A 69-residue minibinder for an MGMT family protein, replacement by replacement

The target is an MGMT family protein from Lactobacillaceae, and the sequence used here may be one domain of it.

Target sequence: MEKLYWDTIQLSNQKLYFTVNNNGLNFISDPNQNLSQVYDFYPHAQFEFRKQPAVTNRYVETFENYILGDQKQLRLPIDIAAAGNSALRKVWRVIYQIPYGSIETVQSVAAQAGVKKETVERALRESPLTMIIPVHRVFCPENLGQDLRGGVAMRTQLIEMEAMNGLDDIE
Starting binder: MSKELKRMLDELYRIVDEVPEKEIQKEVIELIESASPEDRETLILAALIALRLKGGPKIVRNIIRKFRQ

In silico complex, binder last:
Amino acid sequence: MEKLYWDTIQLSNQKLYFTVNNNGLNFISDPNQNLSQVYDFYPHAQFEFRKQPAVTNRYVETFENYILGDQKQLRLPIDIAAAGNSALRKVWRVIYQIPYGSIETVQSVAAQAGVKKETVERALRESPLTMIIPVHRVFCPENLGQDLRGGVAMRTQLIEMEAMNGLDDIE
Amino acid sequence: MSKELKRMLDELYRIVDEVPEKEIQKEVIELIESASPEDRETLILAALIALRLKGGPKIVRNIIRKFRQ
């Protein structure tokens, strides 16, 4: 049975749960979900959940600073090797590199990852992590977020925050 | 997606593509203001993305400011 250390992040009036294993962050919930959503991404795992601020405080502080616009980079260890498949992990690696305040299209991500568009769309629905894997930076014109990680409200809030903090007129 | 929301998204994308830059902000704001409360958030998201992709950082900031503060 694998230990997961959990805590919560406040995003405006939304609560998000997250879990950290011995190697790093492996799950962030959608708004209005709980810890059990982790099994949507790791369906064959057996987890023992523990609340231990000594493990999780650095993650909470980093996400809070990012959400406030005070920190653009989420430099935290992650471990999603057990999630998805090799094609999805290639897509998540491409998405991970999209810069703060930028938007990529599904087509551009597919070309960079060497996969079909449908694989990118699946990666947007099935990513175990948001924010640090910035799925909100990928544009899917036919599905603006109703079944994508975070939903429309969270995706809008993150795009708004990054647009206000990342848009500078350099002359 | 409802038929009404889809129609409004199609109109939004037409405005972003066709309306001159100096008028585009007014047209986008008016469209979003005409939307039902349940559709408004989706239209704001679509507008931010479409304007960002077309190059319009000042317009993006003004849309955010209009609907959030």

The structures and the binding outcomes described below are all computed, not measured in a laboratory.

The first round takes the starting design as the parent and makes one replacement, Leu9→Gln, in the binder's helix 1. The Leu9→Gln variant's affinity for the target is estimated to be far lower than that of the parent, so the parent stays. In the parent, Leu9 rests against the target's Leu144, a loop residue. With Gln9 the model no longer places this part of the interface with any confidence. A likely reason is polarity: glutamine's amide is a poor partner for a greasy leucine.

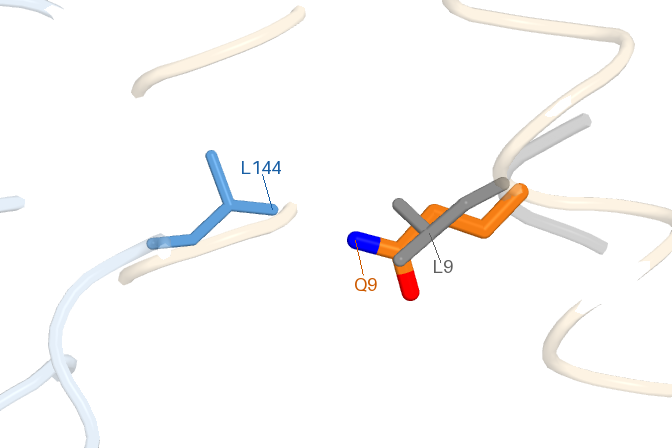
Leu9→Gln beside the target's Leu144, laid onto the earlier design's pose, with the old side chain gray, the new one orange and the target blue. Dashes in these pictures mark polar contacts in a single prediction; the description keeps to bonds found in a majority of the models.

The next round moves to helix 3 with Leu45→Thr. This replacement is predicted to hurt binding, by a plain margin, and the parent is kept. Leu45 touches the target's Leu144, Val152 and Thr156. Thr45 gains a hydrogen bond to Thr156 but keeps contact with that residue alone. Nearby, the binder's Glu41 loses its contact with Thr156, and Thr42 loses Leu144. The probable lesson is that one hydrogen bond does not repay the apolar contact given up by a smaller, more polar side chain.

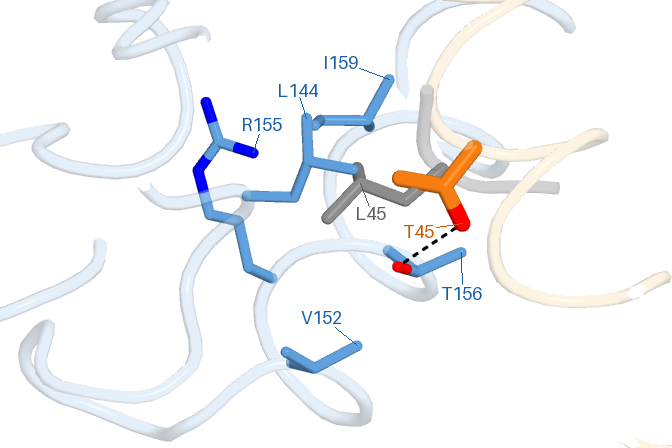
Leu45→Thr with the target's Leu144, Val152 and Thr156.

Two replacements come together in the third round: Leu9→Ile and Leu45→Asp. Applied to this binder, the pair is predicted to be strongly detrimental to binding the target, and the parent does not change. The parent's leucines share the target's Leu144, and Leu45 also reaches Val152 and Thr156. Neither new side chain is placed with confidence. A charged aspartate facing apolar neighbors may well be costly, but the round does not separate its effect from that of the isoleucine.

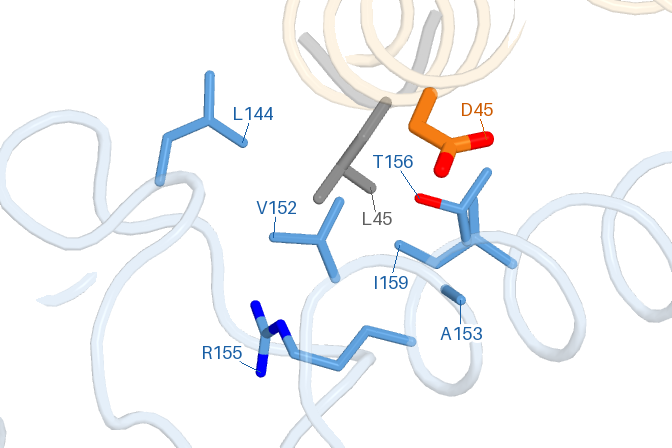
Leu45→Asp with the target's Leu144, Val152 and Thr156.

Position 9 returns in the fourth round with Leu9→Phe. There is reason to expect that this replacement makes binding to the target much weaker, and the parent stays in place. Phenylalanine is as greasy as leucine, yet the model again loses its confident placement against Leu144. Since polarity cannot be the objection this time, the bulk of the aromatic ring may be: the site seems to care about size as well as greasiness.

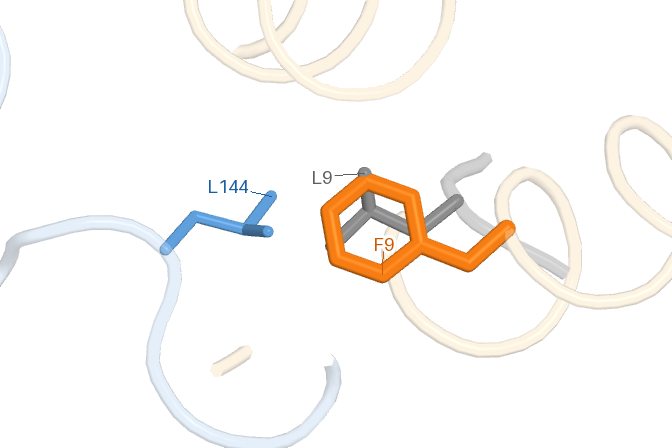
Leu9→Phe beside the target's Leu144.

The fifth round makes Pro57→Lys in helix 4. In the Pro57→Lys variant, recognition of the target is predicted to be better, and this design becomes the new parent. Pro57 had only an apolar contact with the target's Leu167. Lys57 instead lies against Asp168 and forms a salt bridge with it. The binder's Arg61 also shifts, exchanging a hydrogen bond to the backbone of Leu167 for one to the backbone of Ala163 and pairing with Asp169. Opposite charges offer a simple explanation: a positive side chain suits this acidic stretch of the target.

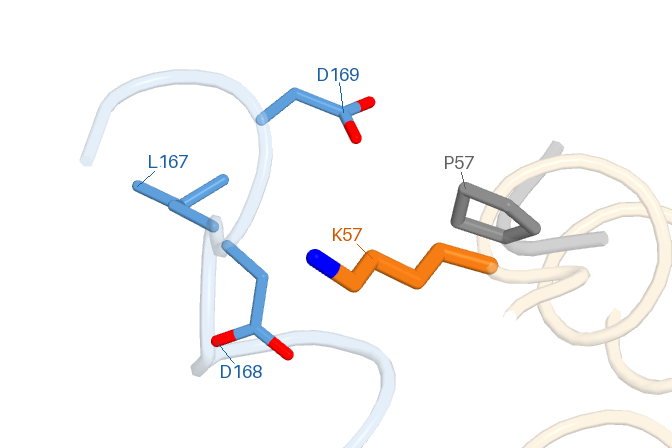
Pro57→Lys with the target's Leu167, Asp168 and Asp169.

From that parent, the sixth round combines Ile44→Pro in helix 3 with Arg65→Glu in helix 4. The double variant's affinity for the target is estimated to be far lower than that of the parent, which is retained. Neither original residue does much at the interface: Ile44 only grazes the target's Thr156 and Glu160, and Arg65 only grazes Met164. The loss of such thin contacts does not readily account for so large a drop. Proline is well known to disrupt helices, which may be the main problem, but the charge reversal at 65 cannot be cleared.

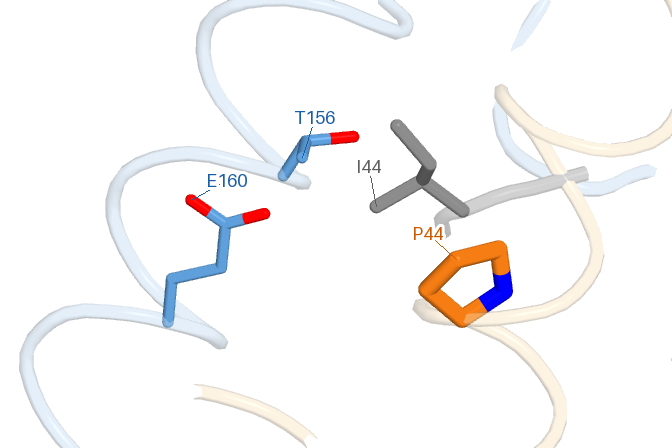
Ile44→Pro with the target's Thr156 and Glu160.

The seventh round makes Ile49→Thr in helix 3. This replacement is predicted to help binding, and the threonine design is the parent from here on. Ile49 touches the target's Ile103, Phe139 and Ile159. Thr49 keeps Phe139 and Ile159 but gives up Ile103, while the neighboring Ala50 gains contact with Phe139. Perhaps the smaller side chain lets Ala50 settle closer, though the contacts alone do not establish that.

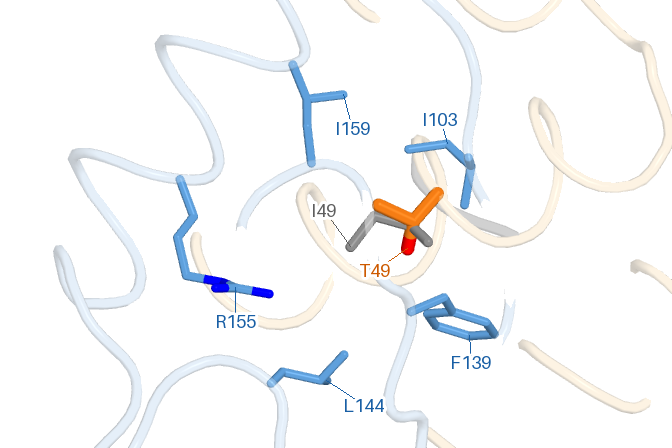
Ile49→Thr with the target's Ile103, Phe139 and Ile159.

In the eighth round, Lys3→Glu in helix 1 accompanies Thr49→Ile, which restores the original residue at 49. Applied to this binder, the pair is predicted to be severely detrimental to binding the target, and Thr49 stays in the parent. Position 3 has no lasting contact with the target before or after. Ile49 meets the same Phe139 and Ile159 that Thr49 did, and the visible loss is Ala50's contact with Phe139. That is too little to explain the size of the fall, and the two replacements cannot be told apart.

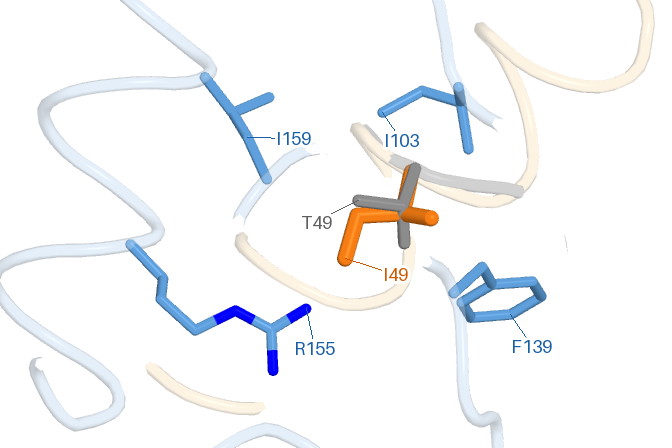
Thr49→Ile with the target's Phe139 and Ile159.

The ninth round turns to helix 4 with Val60→Met. There is reason to expect that this replacement makes binding to the target neither stronger nor weaker, and the parent keeps its valine. Val60 just brushes the target's Ala163, whereas the longer Met60 makes a proper contact with it. Meanwhile Thr49 loses Ile159 and Ala50 loses Phe139. The gain on one side may simply be offset by the losses on the other.

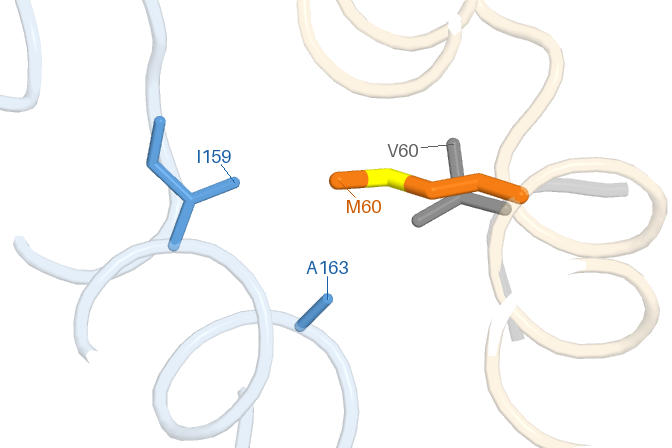
Val60→Met with the target's Ala163 and Ile159.

The tenth round makes Arg52→Ile in helix 3. In the Arg52→Ile variant, recognition of the target is predicted to be better, and isoleucine is carried forward at 52. Arg52 hydrogen-bonds to the backbone of the target's Gly101 and lies against Ile103, both in loops. Ile52 gives up the hydrogen bond but still covers Ile103. Elsewhere, Arg65 loses its contact with Met164. An apolar side chain is probably a more natural match for Ile103 than a charged one, enough to outweigh the lost bond.

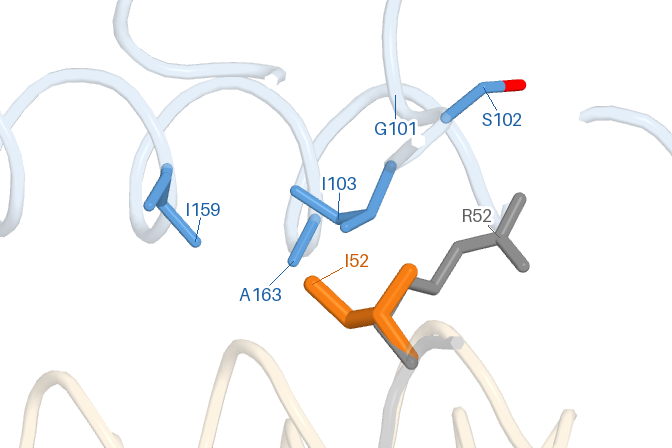
Arg52→Ile with the target's Gly101 and Ile103.

The eleventh round makes Glu41→Leu, also in helix 3. The Glu41→Leu variant's affinity for the target is estimated to be close to that of the parent, so Glu41 remains. The glutamate has only faint contact with the target's Val152 and Thr156. Leu41 covers both, along with Ala153. Elsewhere, however, Arg68 loses its salt bridge with Glu160, and Arg61 loses Leu167. New apolar contact and lost charge pairing may roughly cancel.

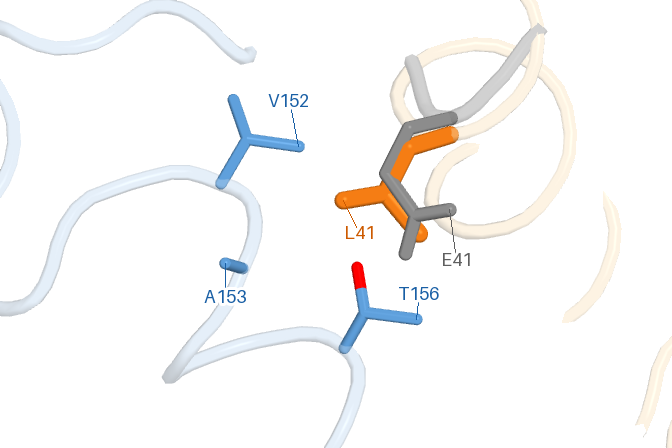
Glu41→Leu with the target's Val152, Ala153 and Thr156.

Position 57 comes up again in the twelfth round, with Lys57→Arg. This replacement is predicted to be neutral for binding, and the parent keeps Lys57. In the current parent's model, the lysine lies along the target's Leu167 and no longer shows the salt bridge with Asp168 seen when it was introduced. Arg57 makes only slight contact with Asp169 and Glu171. Both side chains are long and positively charged, which fits their similar standing beside an acidic patch.

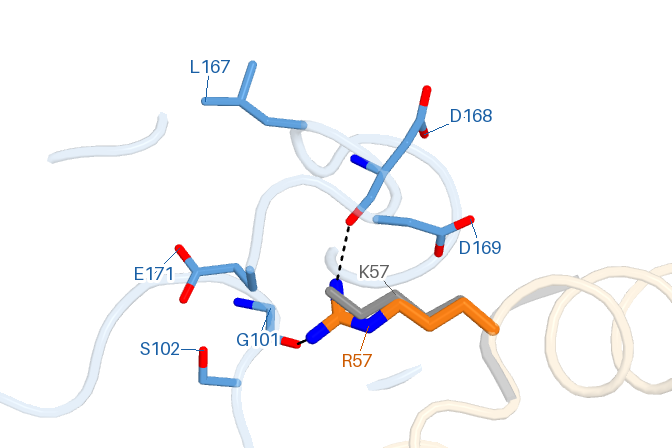
Lys57→Arg with the target's Leu167, Asp168, Asp169 and Glu171.

The thirteenth round pairs Leu9→Met with Leu45→Asn. Applied to this binder, the two together are predicted to be detrimental to binding the target, and both leucines stay. Met9 still reaches the target's Leu144. Asn45 forms hydrogen bonds to Arg155, Thr156 and the backbone of Val152, but loses Leu144, and Ala50 loses Phe139. As with threonine at 45, added hydrogen bonds come with a weaker prediction, perhaps because a polar side chain suits this largely apolar spot poorly. Methionine's share is unknown.

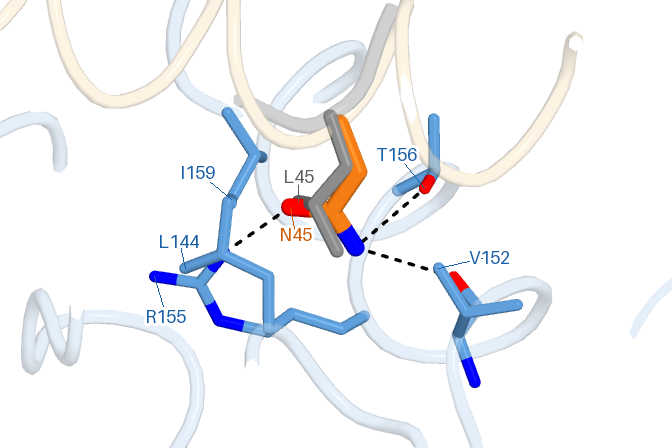
Leu45→Asn with the target's Leu144, Val152, Arg155 and Thr156.

The fourteenth round makes Arg61→Ala in helix 4. There is reason to expect that this replacement leaves binding to the target about as strong as before, and the parent keeps its arginine. Arg61 has a salt bridge with the target's Asp168, a hydrogen bond to the backbone of Ala163, and contact with Met164 and Leu167. Ala61 retains only Leu167. So much lost contact with so little predicted effect suggests that these polar links contribute little overall.

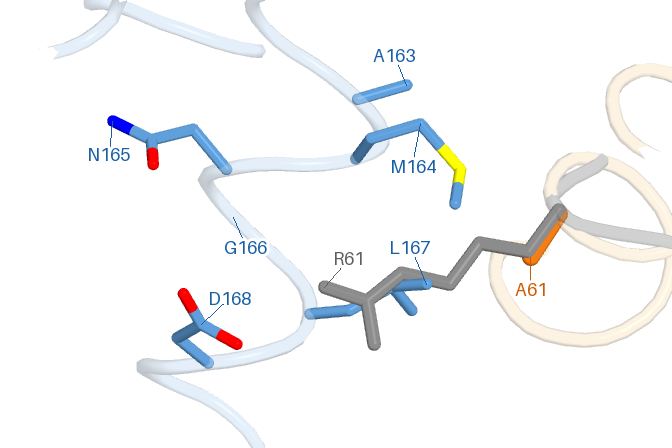
Arg61→Ala with the target's Ala163, Met164, Leu167 and Asp168.

The fifteenth round combines Thr49→Met in helix 3 with Lys66→Tyr in helix 4. In the double variant, recognition of the target is predicted to be better, and it becomes the parent. Met49 touches the same target residues as Thr49, Ile103 and Phe139, while position 66 has no lasting contact with either side chain. Arg65 regains Met164, and Arg61 loses Leu167. Methionine offers more apolar surface to Ile103 and Phe139, a plausible source of the gain, but tyrosine may contribute in ways the contacts do not show.

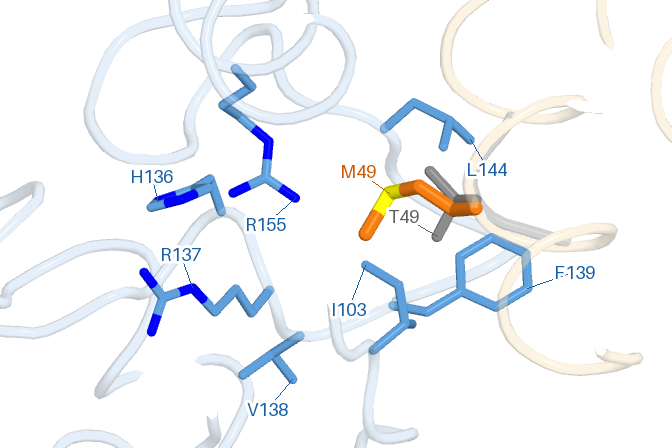
Thr49→Met with the target's Ile103 and Phe139.

The sixteenth round makes Ile64→Val in helix 4. The Ile64→Val variant's affinity for the target is estimated to be close to that of the parent, so isoleucine stays. Both side chains touch the target's Glu160 and Met164. Valine is only slightly smaller and equally apolar, in keeping with the flat result.

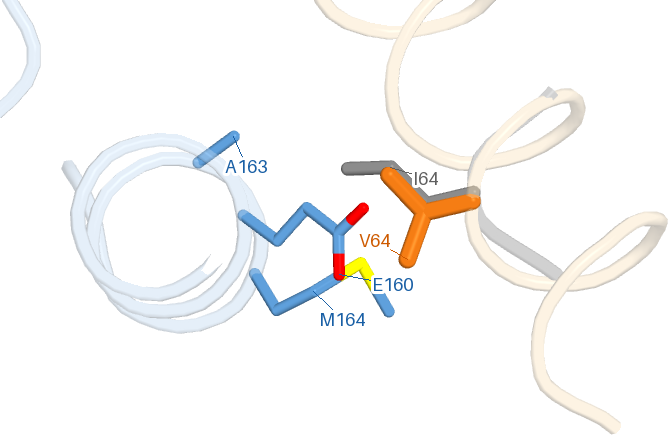
Ile64→Val with the target's Glu160 and Met164.

The seventeenth round joins Met49→Ile to Arg65→Glu. Together they are predicted to hurt binding badly, and the parent is unchanged. Ile49 still meets the target's Ile103 and Phe139, but Ala50 loses Phe139. Glu65 has only a trace of Arg65's contact with Met164, and Arg61 trades its hydrogen bond to the backbone of Ala163 for contact with Leu167. Swapping a positive charge for a negative one may be costly against a target surface that includes Glu160, but isoleucine at 49 is equally open to suspicion.

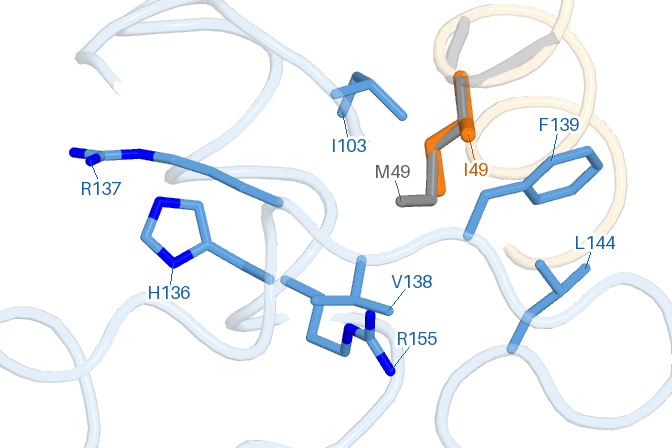
Met49→Ile with the target's Ile103 and Phe139.

The eighteenth round makes Leu48→Val in helix 3. Applied to this binder, the replacement is predicted to be detrimental to binding the target, and Leu48 is retained. Leu48 covers the target's Ile159 and Glu160, while Val48 only skims Ile159. Arg61 picks up Leu167, including a hydrogen bond to its backbone, without rescuing the prediction. The shorter side chain probably leaves Ile159 poorly covered.

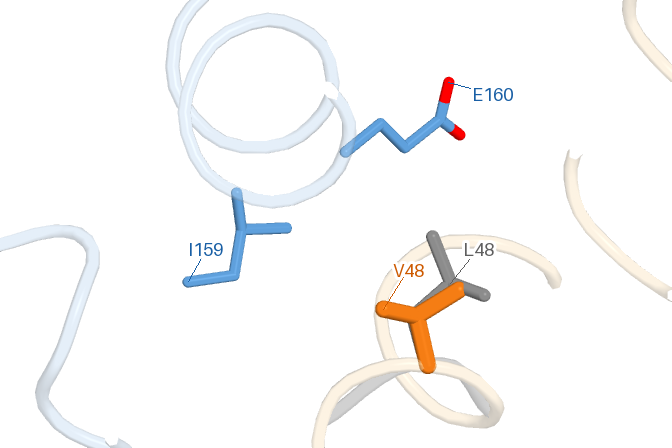
Leu48→Val with the target's Ile159 and Glu160.

The best design overall is therefore the parent set in the fifteenth round. It differs from the start by Ile49→Met, Arg52→Ile, Pro57→Lys and Lys66→Tyr, and its predicted improvement over the start is large.

Final binder: MSKELKRMLDELYRIVDEVPEKEIQKEVIELIESASPEDRETLILAALMALILKGGKKIVRNIIRYFRQ

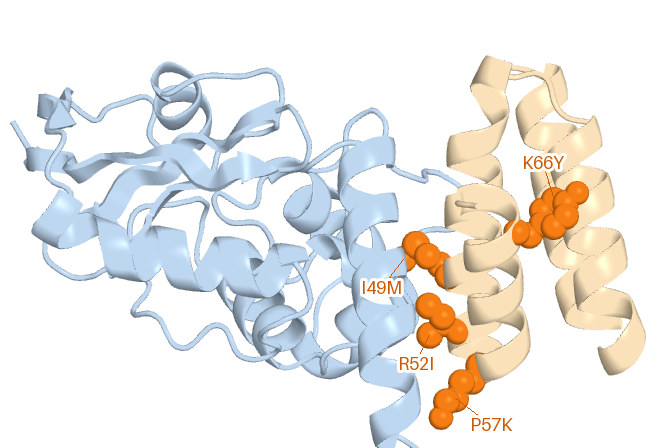
The whole final complex, with the target pale blue, the binder pale orange and the side chains that differ from the start shown as orange spheres.

For this target, the predictions favor a greasy surface on the binder's helices 1 and 3. Leucine is the best choice tried at 9, against the target's Leu144; glutamine and phenylalanine both fare far worse, while isoleucine and methionine were tried only alongside changes at 45. Leucine is also favored at 45, where every polar substitute accompanies a loss, and at 48, where valine falls short over Ile159. Facing Ile103 and Phe139, the predictions favor isoleucine over arginine at 52 and threonine over isoleucine at 49. Methionine at 49 looks better still, though it arrived together with Tyr66. Tyr13 and Leu53 also contact Phe139 in the final model, but neither was varied.

Helix 4 looks more forgiving. A long, positive side chain is favored over proline at 57, near Asp168 and Asp169, and lysine and arginine do about equally well. Positions 60, 61 and 64 tolerate the changes tried, as does 41 in helix 3. Arg68 pairs with Glu160 in the final model but was never replaced. The predictions advise against polar side chains at 45, even ones that add hydrogen bonds, and against trimming 48. They also urge caution with proline at 44 and glutamate at 65, whose poor showings came only in combination with other replacements.